Designing a nanobody against a fatty acid oxidation complex subunit

A glutamate stood out at this site, an acidic side chain near the end of a helix that led through a short loop into a leucine-rich strand. The target was a sequence from the alpha subunit of the multifunctional fatty acid oxidation complex of Enterobacteriaceae, and the binder was a 126-residue nanobody. All structures and outcomes here were computed predictions, untested by experiment.

Target sequence: MLYKGDTLYLDWLEDGIAELVFDAPGSVNKLDTATVASLGEAIGVLEQQSDLKGLLLRSNKSSLYRRC

Starting nanobody: QVQLQESGGGLVAAGGSLRLSCAASGNVSSINSYGWYRQAPGKERELVASIASIGTTYYADSVKGRFTISRDNAKNTVYLAMASLKPEDTAVYYCAARIFIPLDGDIILFRVIDYWGQGTQVTVSS

Here is the predicted structure of the unmutated complex.
Amino acid sequence: MLYKGDTLYLDWLEDGIAELVFDAPGSVNKLDTATVASLGEAIGVLEQQSDLKGLLLRSNKSSLYRRC
Amino acid sequence: QVQLQESGGGLVAAGGSLRLSCAASGNVSSINSYGWYRQAPGKERELVASIASIGTTYYADSVKGRFTISRDNAKNTVYLAMASLKPEDTAVYYCAARIFIPLDGDIILFRVIDYWGQGTQVTVSS
Repeated sequence: MLYKGDTLYLDWLEDGIAELVFDAPGSVNKLDTATVASLGEAIGVLEQQSDLKGLLLRSNKSSLYRRC
Repeated sequence: QVQLQESGGGLVAAGGSLRLSCAASGNVSSINSYGWYRQAPGKERELVASIASIGTTYYADSVKGRFTISRDNAKNTVYLAMASLKPEDTAVYYCAARIFIPLDGDIILFRVIDYWGQGTQVTVSS
């Protein structure tokens, strides 16, 4: 696990390929203040990975996010 | 298709200051972040500072408060202002640019490409 927040996480799928998963509690993902802060932290972790070759954005919901 | 050219390295006394520059050319509108890395003899290359297109910055703990990364979008140039320099800051400093490329028109999967400059030597004398 590269980063674990309350509403998203970042982890390796395979060598050089990371996934960023929006996984908020409840039925939808929201781009709220907490999620924006967690996204900033996850981006910082990605910047430190000099071997990063690919990135997958994913959601555990039927859509990636909805407007707050 | 991105070229990076560093400048501003040199010899400086401990406690002194330097400003490194990294001029980007080519497909510069596609760059998602810039980073400054350094590599001292016999050590692995380490990230010193980075700046993303969304404005987020990162600094390694060893340089916080002494180094500042910034960019001038009009000149497609990234700077590393280094102050209060120490002998342990002696290294070759590299500029890097990171690009995320969508695969197959799918905006949820990206290939990551890093471009590197040739490096500029910074030597801090005691």

Numbering runs sequentially along each chain, without an antibody scheme. The glutamate was the target's Glu47, initially contacted by the binder's Ser33, Leu47 and Ser50. The binder's third hypervariable loop, CDR3, lay along the target strand, making backbone hydrogen bonds with Lys53, Leu55 and Leu57. Each step mutated the best design so far and was compared with it.

Step 1. L109V shortened a CDR3 leucine that packed against the target's Leu56. What it produced was essentially unaltered predicted binding, and the starting design stayed. Valine still reached Leu56, suggesting that a smaller hydrophobic side chain was enough.

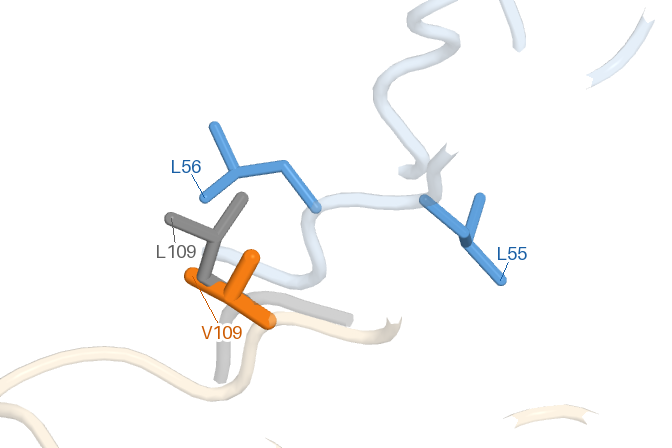
L109V near target Leu55 and Leu56, with the old side chain gray, the new one orange and target residues blue. Only one of the repeated predictions is pictured each time, with dashes for its possible hydrogen bonds; the description keeps to bonds found in a majority of the models.

Step 2. R111I and V112L changed adjacent CDR3 residues. Arg111 had grazed the target's Lys53 and Gly54, while Val112 packed against both and Leu52, and bonded to the Lys53 backbone. What the pair did to predicted binding was weaken it greatly, and it was dropped. No reliable complex emerged. Leucine may have fitted poorly in valine's place, but the mutations were not separated.

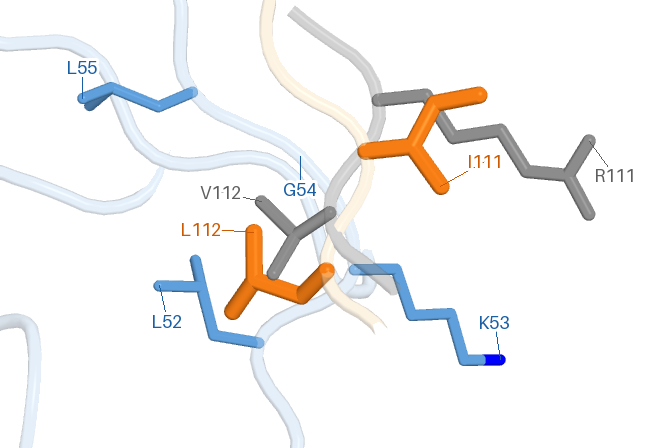
V112L and R111I beside target Leu52, Lys53, Gly54 and Leu55.

Step 3. Y58T removed a CDR2 ring resting on the target's Gln48, and L109F enlarged the residue on Leu56. For modelled binding, the pair was inconsequential and was not kept. Thr58 only brushed the target's Gly44, while Phe109 reached Ile17, Leu55 and Leu56. Either both changes were tolerated or a gain offset a loss.

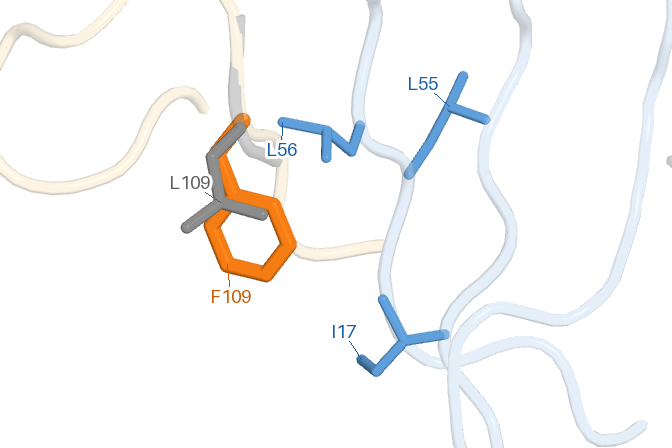
L109F with target Ile17, Leu55 and Leu56.

Step 4. L109F returned with V112Y, placing rings at the contacts with the target's Leu56 and its Leu52 to Gly54 stretch. The result was far weaker predicted binding, and the starting design stood. The binder had no dependable placement. Since Phe109 had been accommodated in step 3, the bulky Tyr112 was the likelier cause.

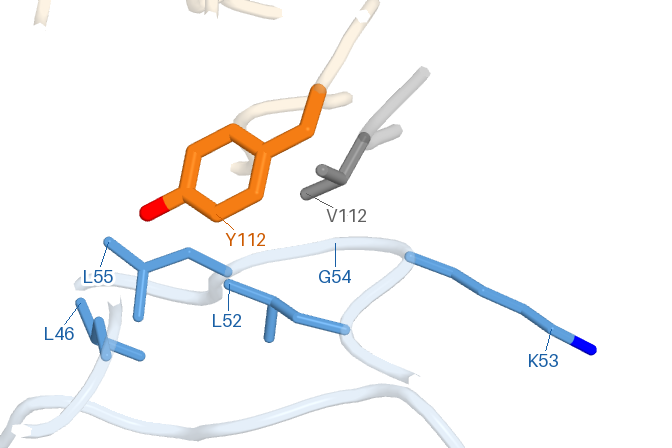
V112Y among target Leu46, Leu52, Lys53, Gly54 and Leu55.

Step 5. F100W enlarged a CDR3 ring lying on the target's Leu55, and I108N replaced a residue bonded to the Leu57 backbone. Together they strengthened predicted binding, giving a new best design so far. Trp100 covered both Leu52 and Leu55, Asn108 kept the backbone bond and packed on Leu57, and the binder's Trp116 met the target's Ser50. The broader ring plausibly buried more hydrophobic surface, though neither mutation was tested alone.

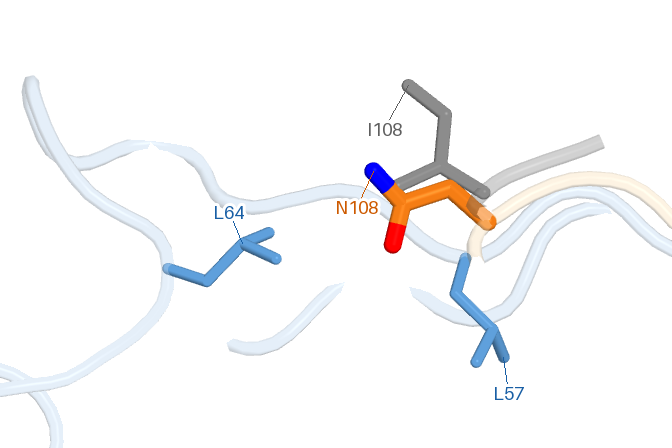
I108N near target Leu57 and Leu64.

Step 6. N108Q lengthened the residue paired with the target's Leu57, and V112A trimmed the valine against Leu52, Lys53 and Gly54. For computed binding, this was very harmful, and both were discarded. No convincing arrangement was found. Alanine may have left a gap and favored a strand shape less than valine, although Gln108 could also have contributed.

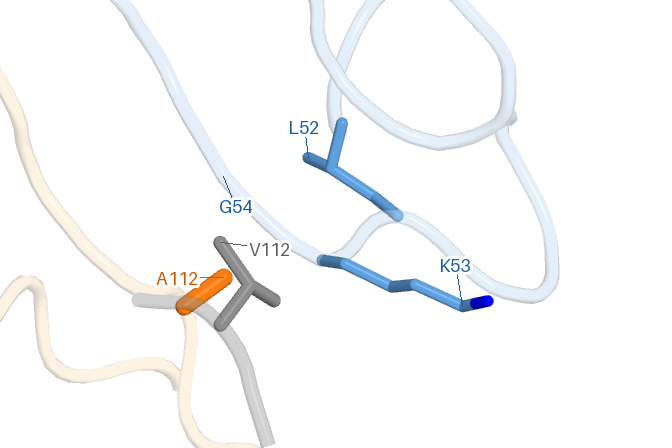
V112A facing target Leu52, Lys53 and Gly54.

Step 7. F110S removed a CDR3 ring that packed on the target's Leu57 while its backbone bonded to Leu55; R111N replaced the arginine skimming Lys53 and Gly54. They produced much weaker predicted binding and were rejected. The binder's position became uncertain. Serine could still offer a backbone bond, so lost hydrophobic cover was a reasonable, unisolated explanation.

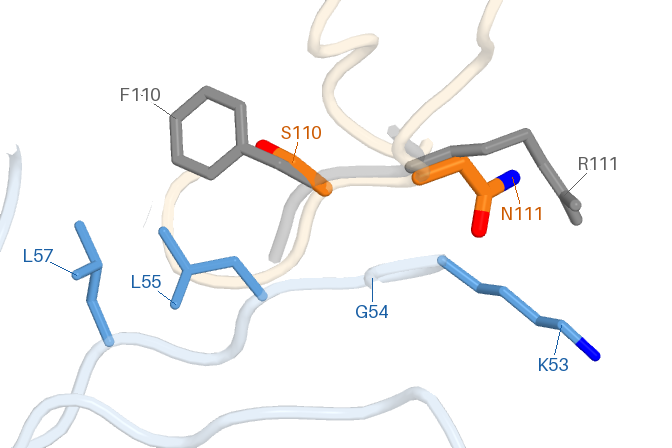
F110S and R111N along target Lys53, Gly54, Leu55 and Leu57.

Step 8. S50D changed a CDR2 serine then lightly touching the target's Glu47, and D114L changed a CDR3 aspartate at the edge of the target's Ser50 and Leu52. The pair sharply weakened modelled binding and was left behind. No trustworthy complex formed. Repulsion between Asp50 and Glu47 was plausible, with the part played by Leu114 unknown.

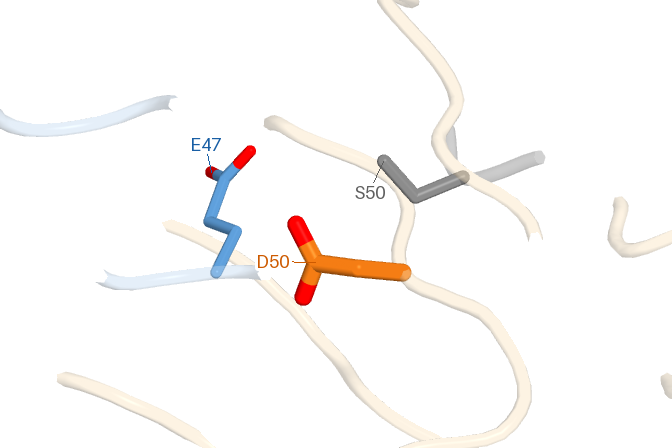
S50D next to target Glu47.

Step 9. A52V enlarged a CDR2 alanine with no stable target contact, and L109V again shortened the leucine on the target's Leu56. For predicted binding, the combination was beneficial, and both were carried forward. Val52 grazed the target's Ile43 and Glu47, and Val109 grazed Leu55 and Leu56. The binder's Ser50 now packed on and hydrogen-bonded to Glu47, while Tyr58 left Gln48 and bonded to the Gly40 backbone. As L109V had been neutral earlier, Val52 may have reseated CDR2 on the helix, though it was never tried alone.

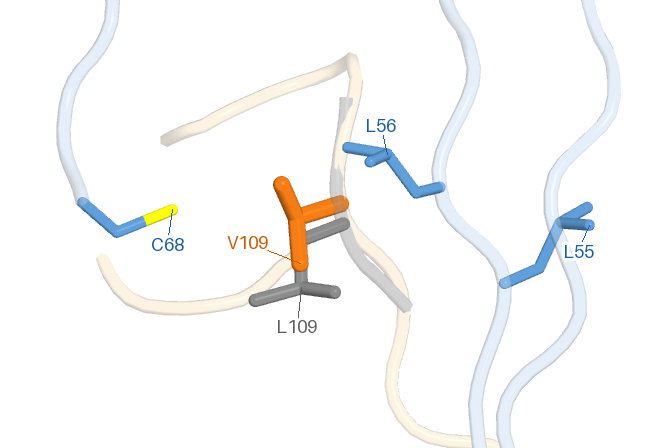
L109V near target Leu55, Leu56 and Cys68.

Step 10. R98S and N108W came next. In CDR3, Arg98 had formed a salt bridge with the target's Glu47, bonded to the backbones of Leu46 and Gln49, and packed on Leu52; Asn108 had paired with Leu57. The outcome was far weaker predicted binding, and neither was kept. No credible placement remained. Serine lacked arginine's reach and charge, but the large Trp108 might also have interfered.

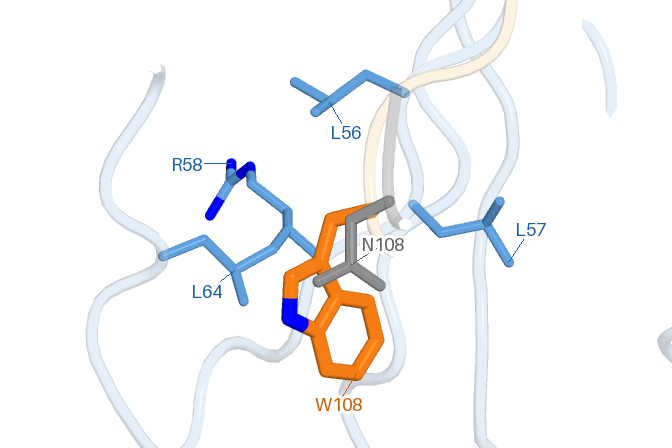
N108W beside target Leu56, Leu57, Arg58 and Leu64.

Step 11. R98P and N108G altered the same contacts, with the end of the target helix and with Leu57. They severely weakened computed binding and were set aside. The complex was again unresolved. Proline could not supply arginine's hydrogen bonds, and glycine may have loosened the strand pairing.

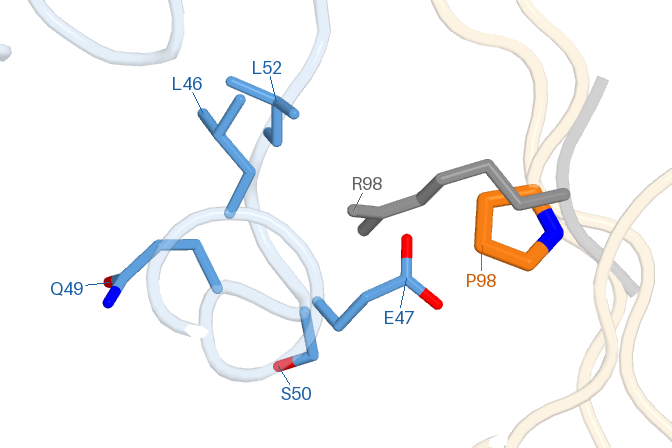
R98P laid onto the earlier design's pose, with target Leu46, Glu47, Gln49, Ser50 and Leu52.

Step 12. R98H alone replaced the arginine linking the target's Leu46, Glu47, Gln49 and Leu52. For predicted binding, it was very harmful, so arginine stayed. No reliable structure resulted, and this time the loss belonged to one position. Histidine, shorter and mostly uncharged, probably could not span the acid and the backbone oxygens, a shortcoming shared with serine and proline.

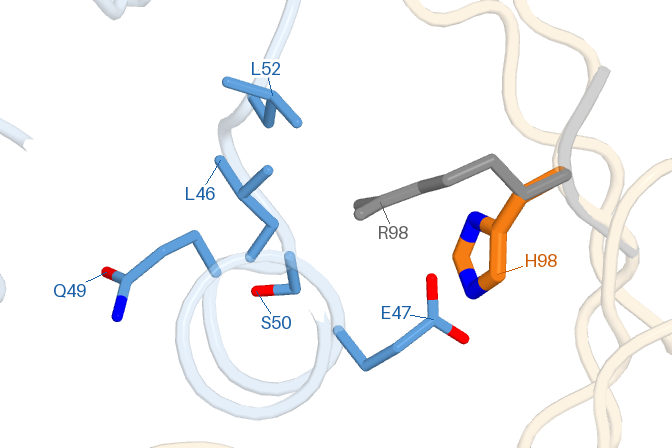
R98H laid onto the earlier design's pose, near target Leu46, Glu47, Gln49, Ser50 and Leu52.

Step 13. S33N changed a CDR1 serine bonded to the target's Glu47, and Y58D replaced the tyrosine that now bonded to Gly40 and packed on Ile43 and Gly44. They gave much weaker modelled binding and were dropped. Asn33 kept the hydrogen bond, but Asp58 merely brushed Gln48. The binder's Ser50 stopped packing on Glu47, and its Tyr37 and Trp116 stopped packing on the target's Ser50. Exchanging the ring for an acid near Glu47 seemed the likelier problem.

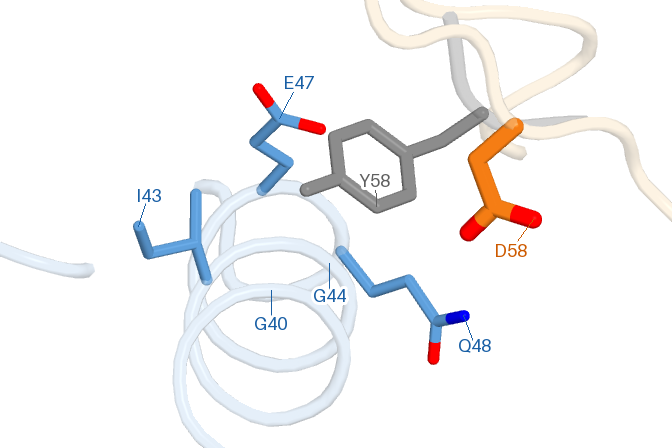
Y58D against target Gly40, Ile43, Gly44, Glu47 and Gln48.

Step 14. D106K reversed the charge of a CDR3 residue with no lasting target contact. It left predicted binding about as it was and was not adopted. Lysine found no steady partner either, which probably explained the indifference.

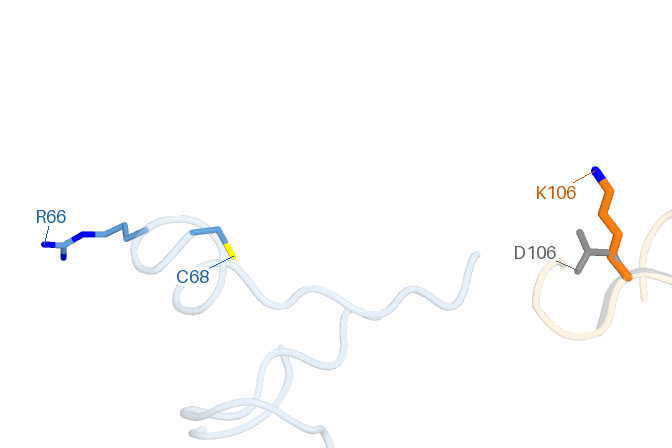
D106K with target Arg66 and Cys68.

Step 15. V109I lengthened the valine lightly touching the target's Leu55 and Leu56. For expected binding, this was inconsequential, and valine remained. Isoleucine packed on Leu56 without a clear benefit, consistent with a position that accepted varied hydrophobic shapes.

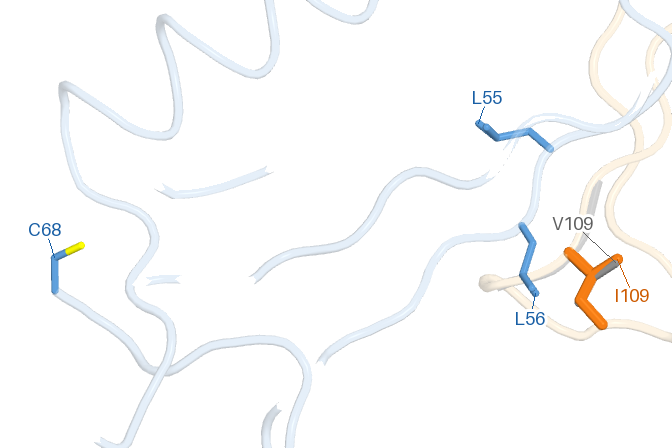
V109I near target Leu55, Leu56 and Cys68.

Step 16. S50D replaced the serine bonded to the target's Glu47, and Y58I replaced the ring on Gly40, Ile43 and Gly44. They produced far weaker predicted binding and were discarded. Asp50 sat close to the like-charged Glu47, Ile58 only skimmed Gly44 and Glu47, and the binder's Leu47 lost its packing on Glu47. Repulsion fitted both steps containing S50D, although reduced helix contact could also have mattered.

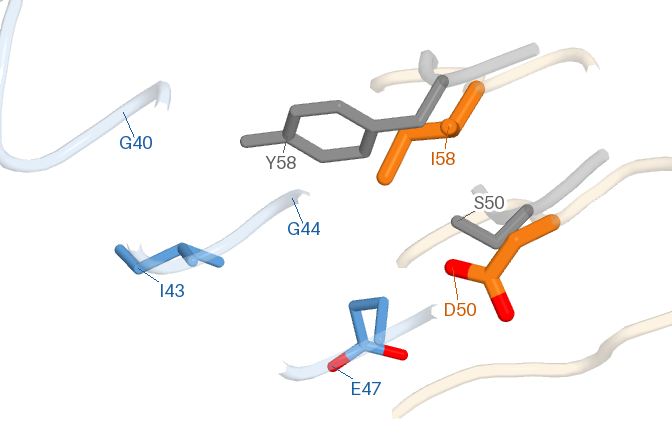
Y58I and S50D facing target Gly40, Ile43, Gly44 and Glu47.

Step 17. I107L moved the branch point of a CDR3 side chain that scarcely touched the target's Leu57. It strengthened predicted binding and joined the best design so far. Leu107 made equally little contact, while Val109 gained packing on Leu56 and the binder's Tyr37 lost packing on the target's Ser50. These contacts did not clearly explain the gain.

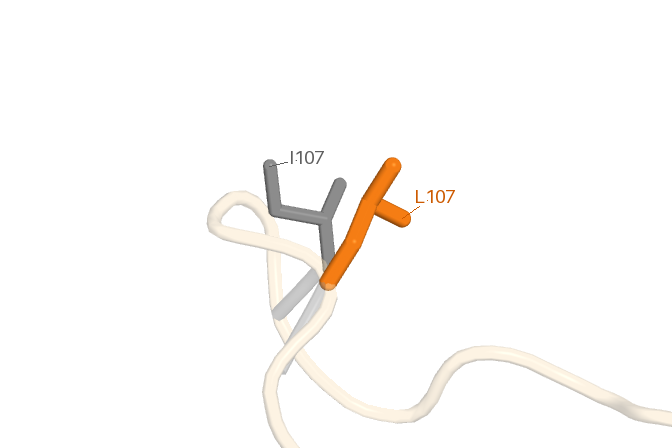
I107L, with no target residue close enough to be drawn.

Step 18. V112M alone replaced the valine nestled against the target's Leu52, Lys53 and Gly54. For computed binding, it was very harmful, and valine was retained. Methionine kept the Lys53 backbone bond but packed on Leu55 in place of Gly54. The binder also lost its Ser50 bond to Glu47, its Trp100 packing on Leu52 and its Val109 packing on Leu56. The longer chain probably displaced the binder, suggesting a space closely matched to valine, in keeping with the leucine, tyrosine and alanine variants.

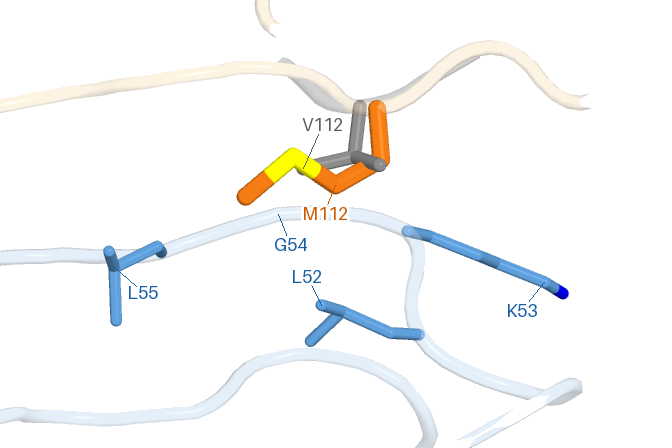
V112M among target Leu52, Lys53, Gly54 and Leu55.

Step 19. F110Y added a hydroxyl to the ring on the target's Leu57, and R111Y replaced the arginine grazing Lys53 and Gly54. The pair produced weaker predicted binding and was not kept. Both tyrosines preserved the local contacts, and the binder's Tyr37 regained packing on the target's Ser50. However, Arg98 lost its salt bridge to Glu47 and Val109 its packing on Leu56. A small shift may have been responsible, but it could not be assigned to either mutation.

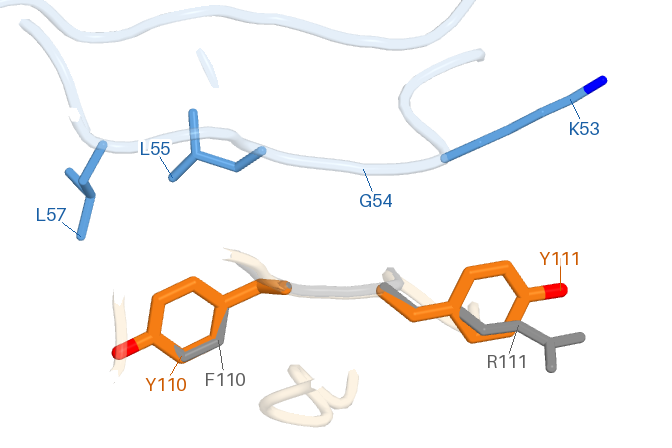
F110Y and R111Y along target Lys53, Gly54, Leu55 and Leu57.

The best design overall came from step 17 and carried A52V, F100W, I107L, I108N and L109V. Its predicted binding was far better than the start's, with a confidently modelled interface.

Final nanobody: QVQLQESGGGLVAAGGSLRLSCAASGNVSSINSYGWYRQAPGKERELVASIVSIGTTYYADSVKGRFTISRDNAKNTVYLAMASLKPEDTAVYYCAARIWIPLDGDLNVFRVIDYWGQGTQVTVSS

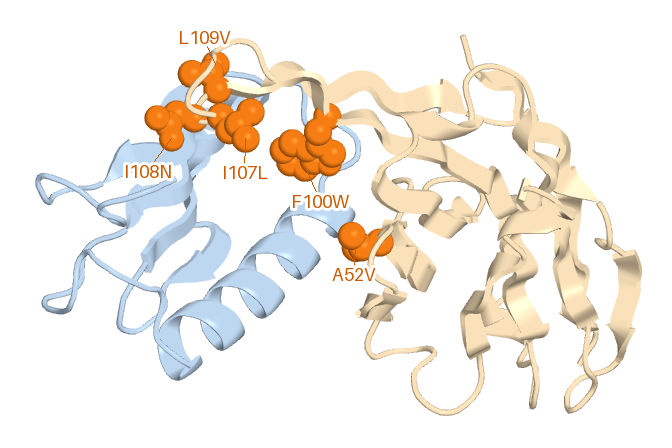
The whole final complex, with the target pale blue, the binder pale orange and side chains differing from the start as orange spheres.

At the target helix, the predictions favored surrounding Glu47 with the binder's Arg98 and the small hydrogen-bonding Ser33 and Ser50, with framework Leu47 packed alongside and Tyr37 bonded to its backbone. Tyr58 lay over the target's Gly40, Ile43 and Gly44 in the later designs, though threonine had been tolerated earlier alongside L109F.

Along the target strand, they favored backbone pairing through binder positions 108, 110 and 112, with compact valine at 112, phenylalanine at 110 and a broad aromatic at 100 over the target's Leu52 and Leu55. Position 109 accepted several hydrophobic residues, and 106 tolerated either charge. Leu107 was preferred for unclear reasons, while Val52 and Asn108 arrived only in improved pairs. The predictions argued most clearly against replacing Arg98 or resizing Val112 and, from paired mutations only, against stripping the ring from 110 or placing acids near the target's Glu47.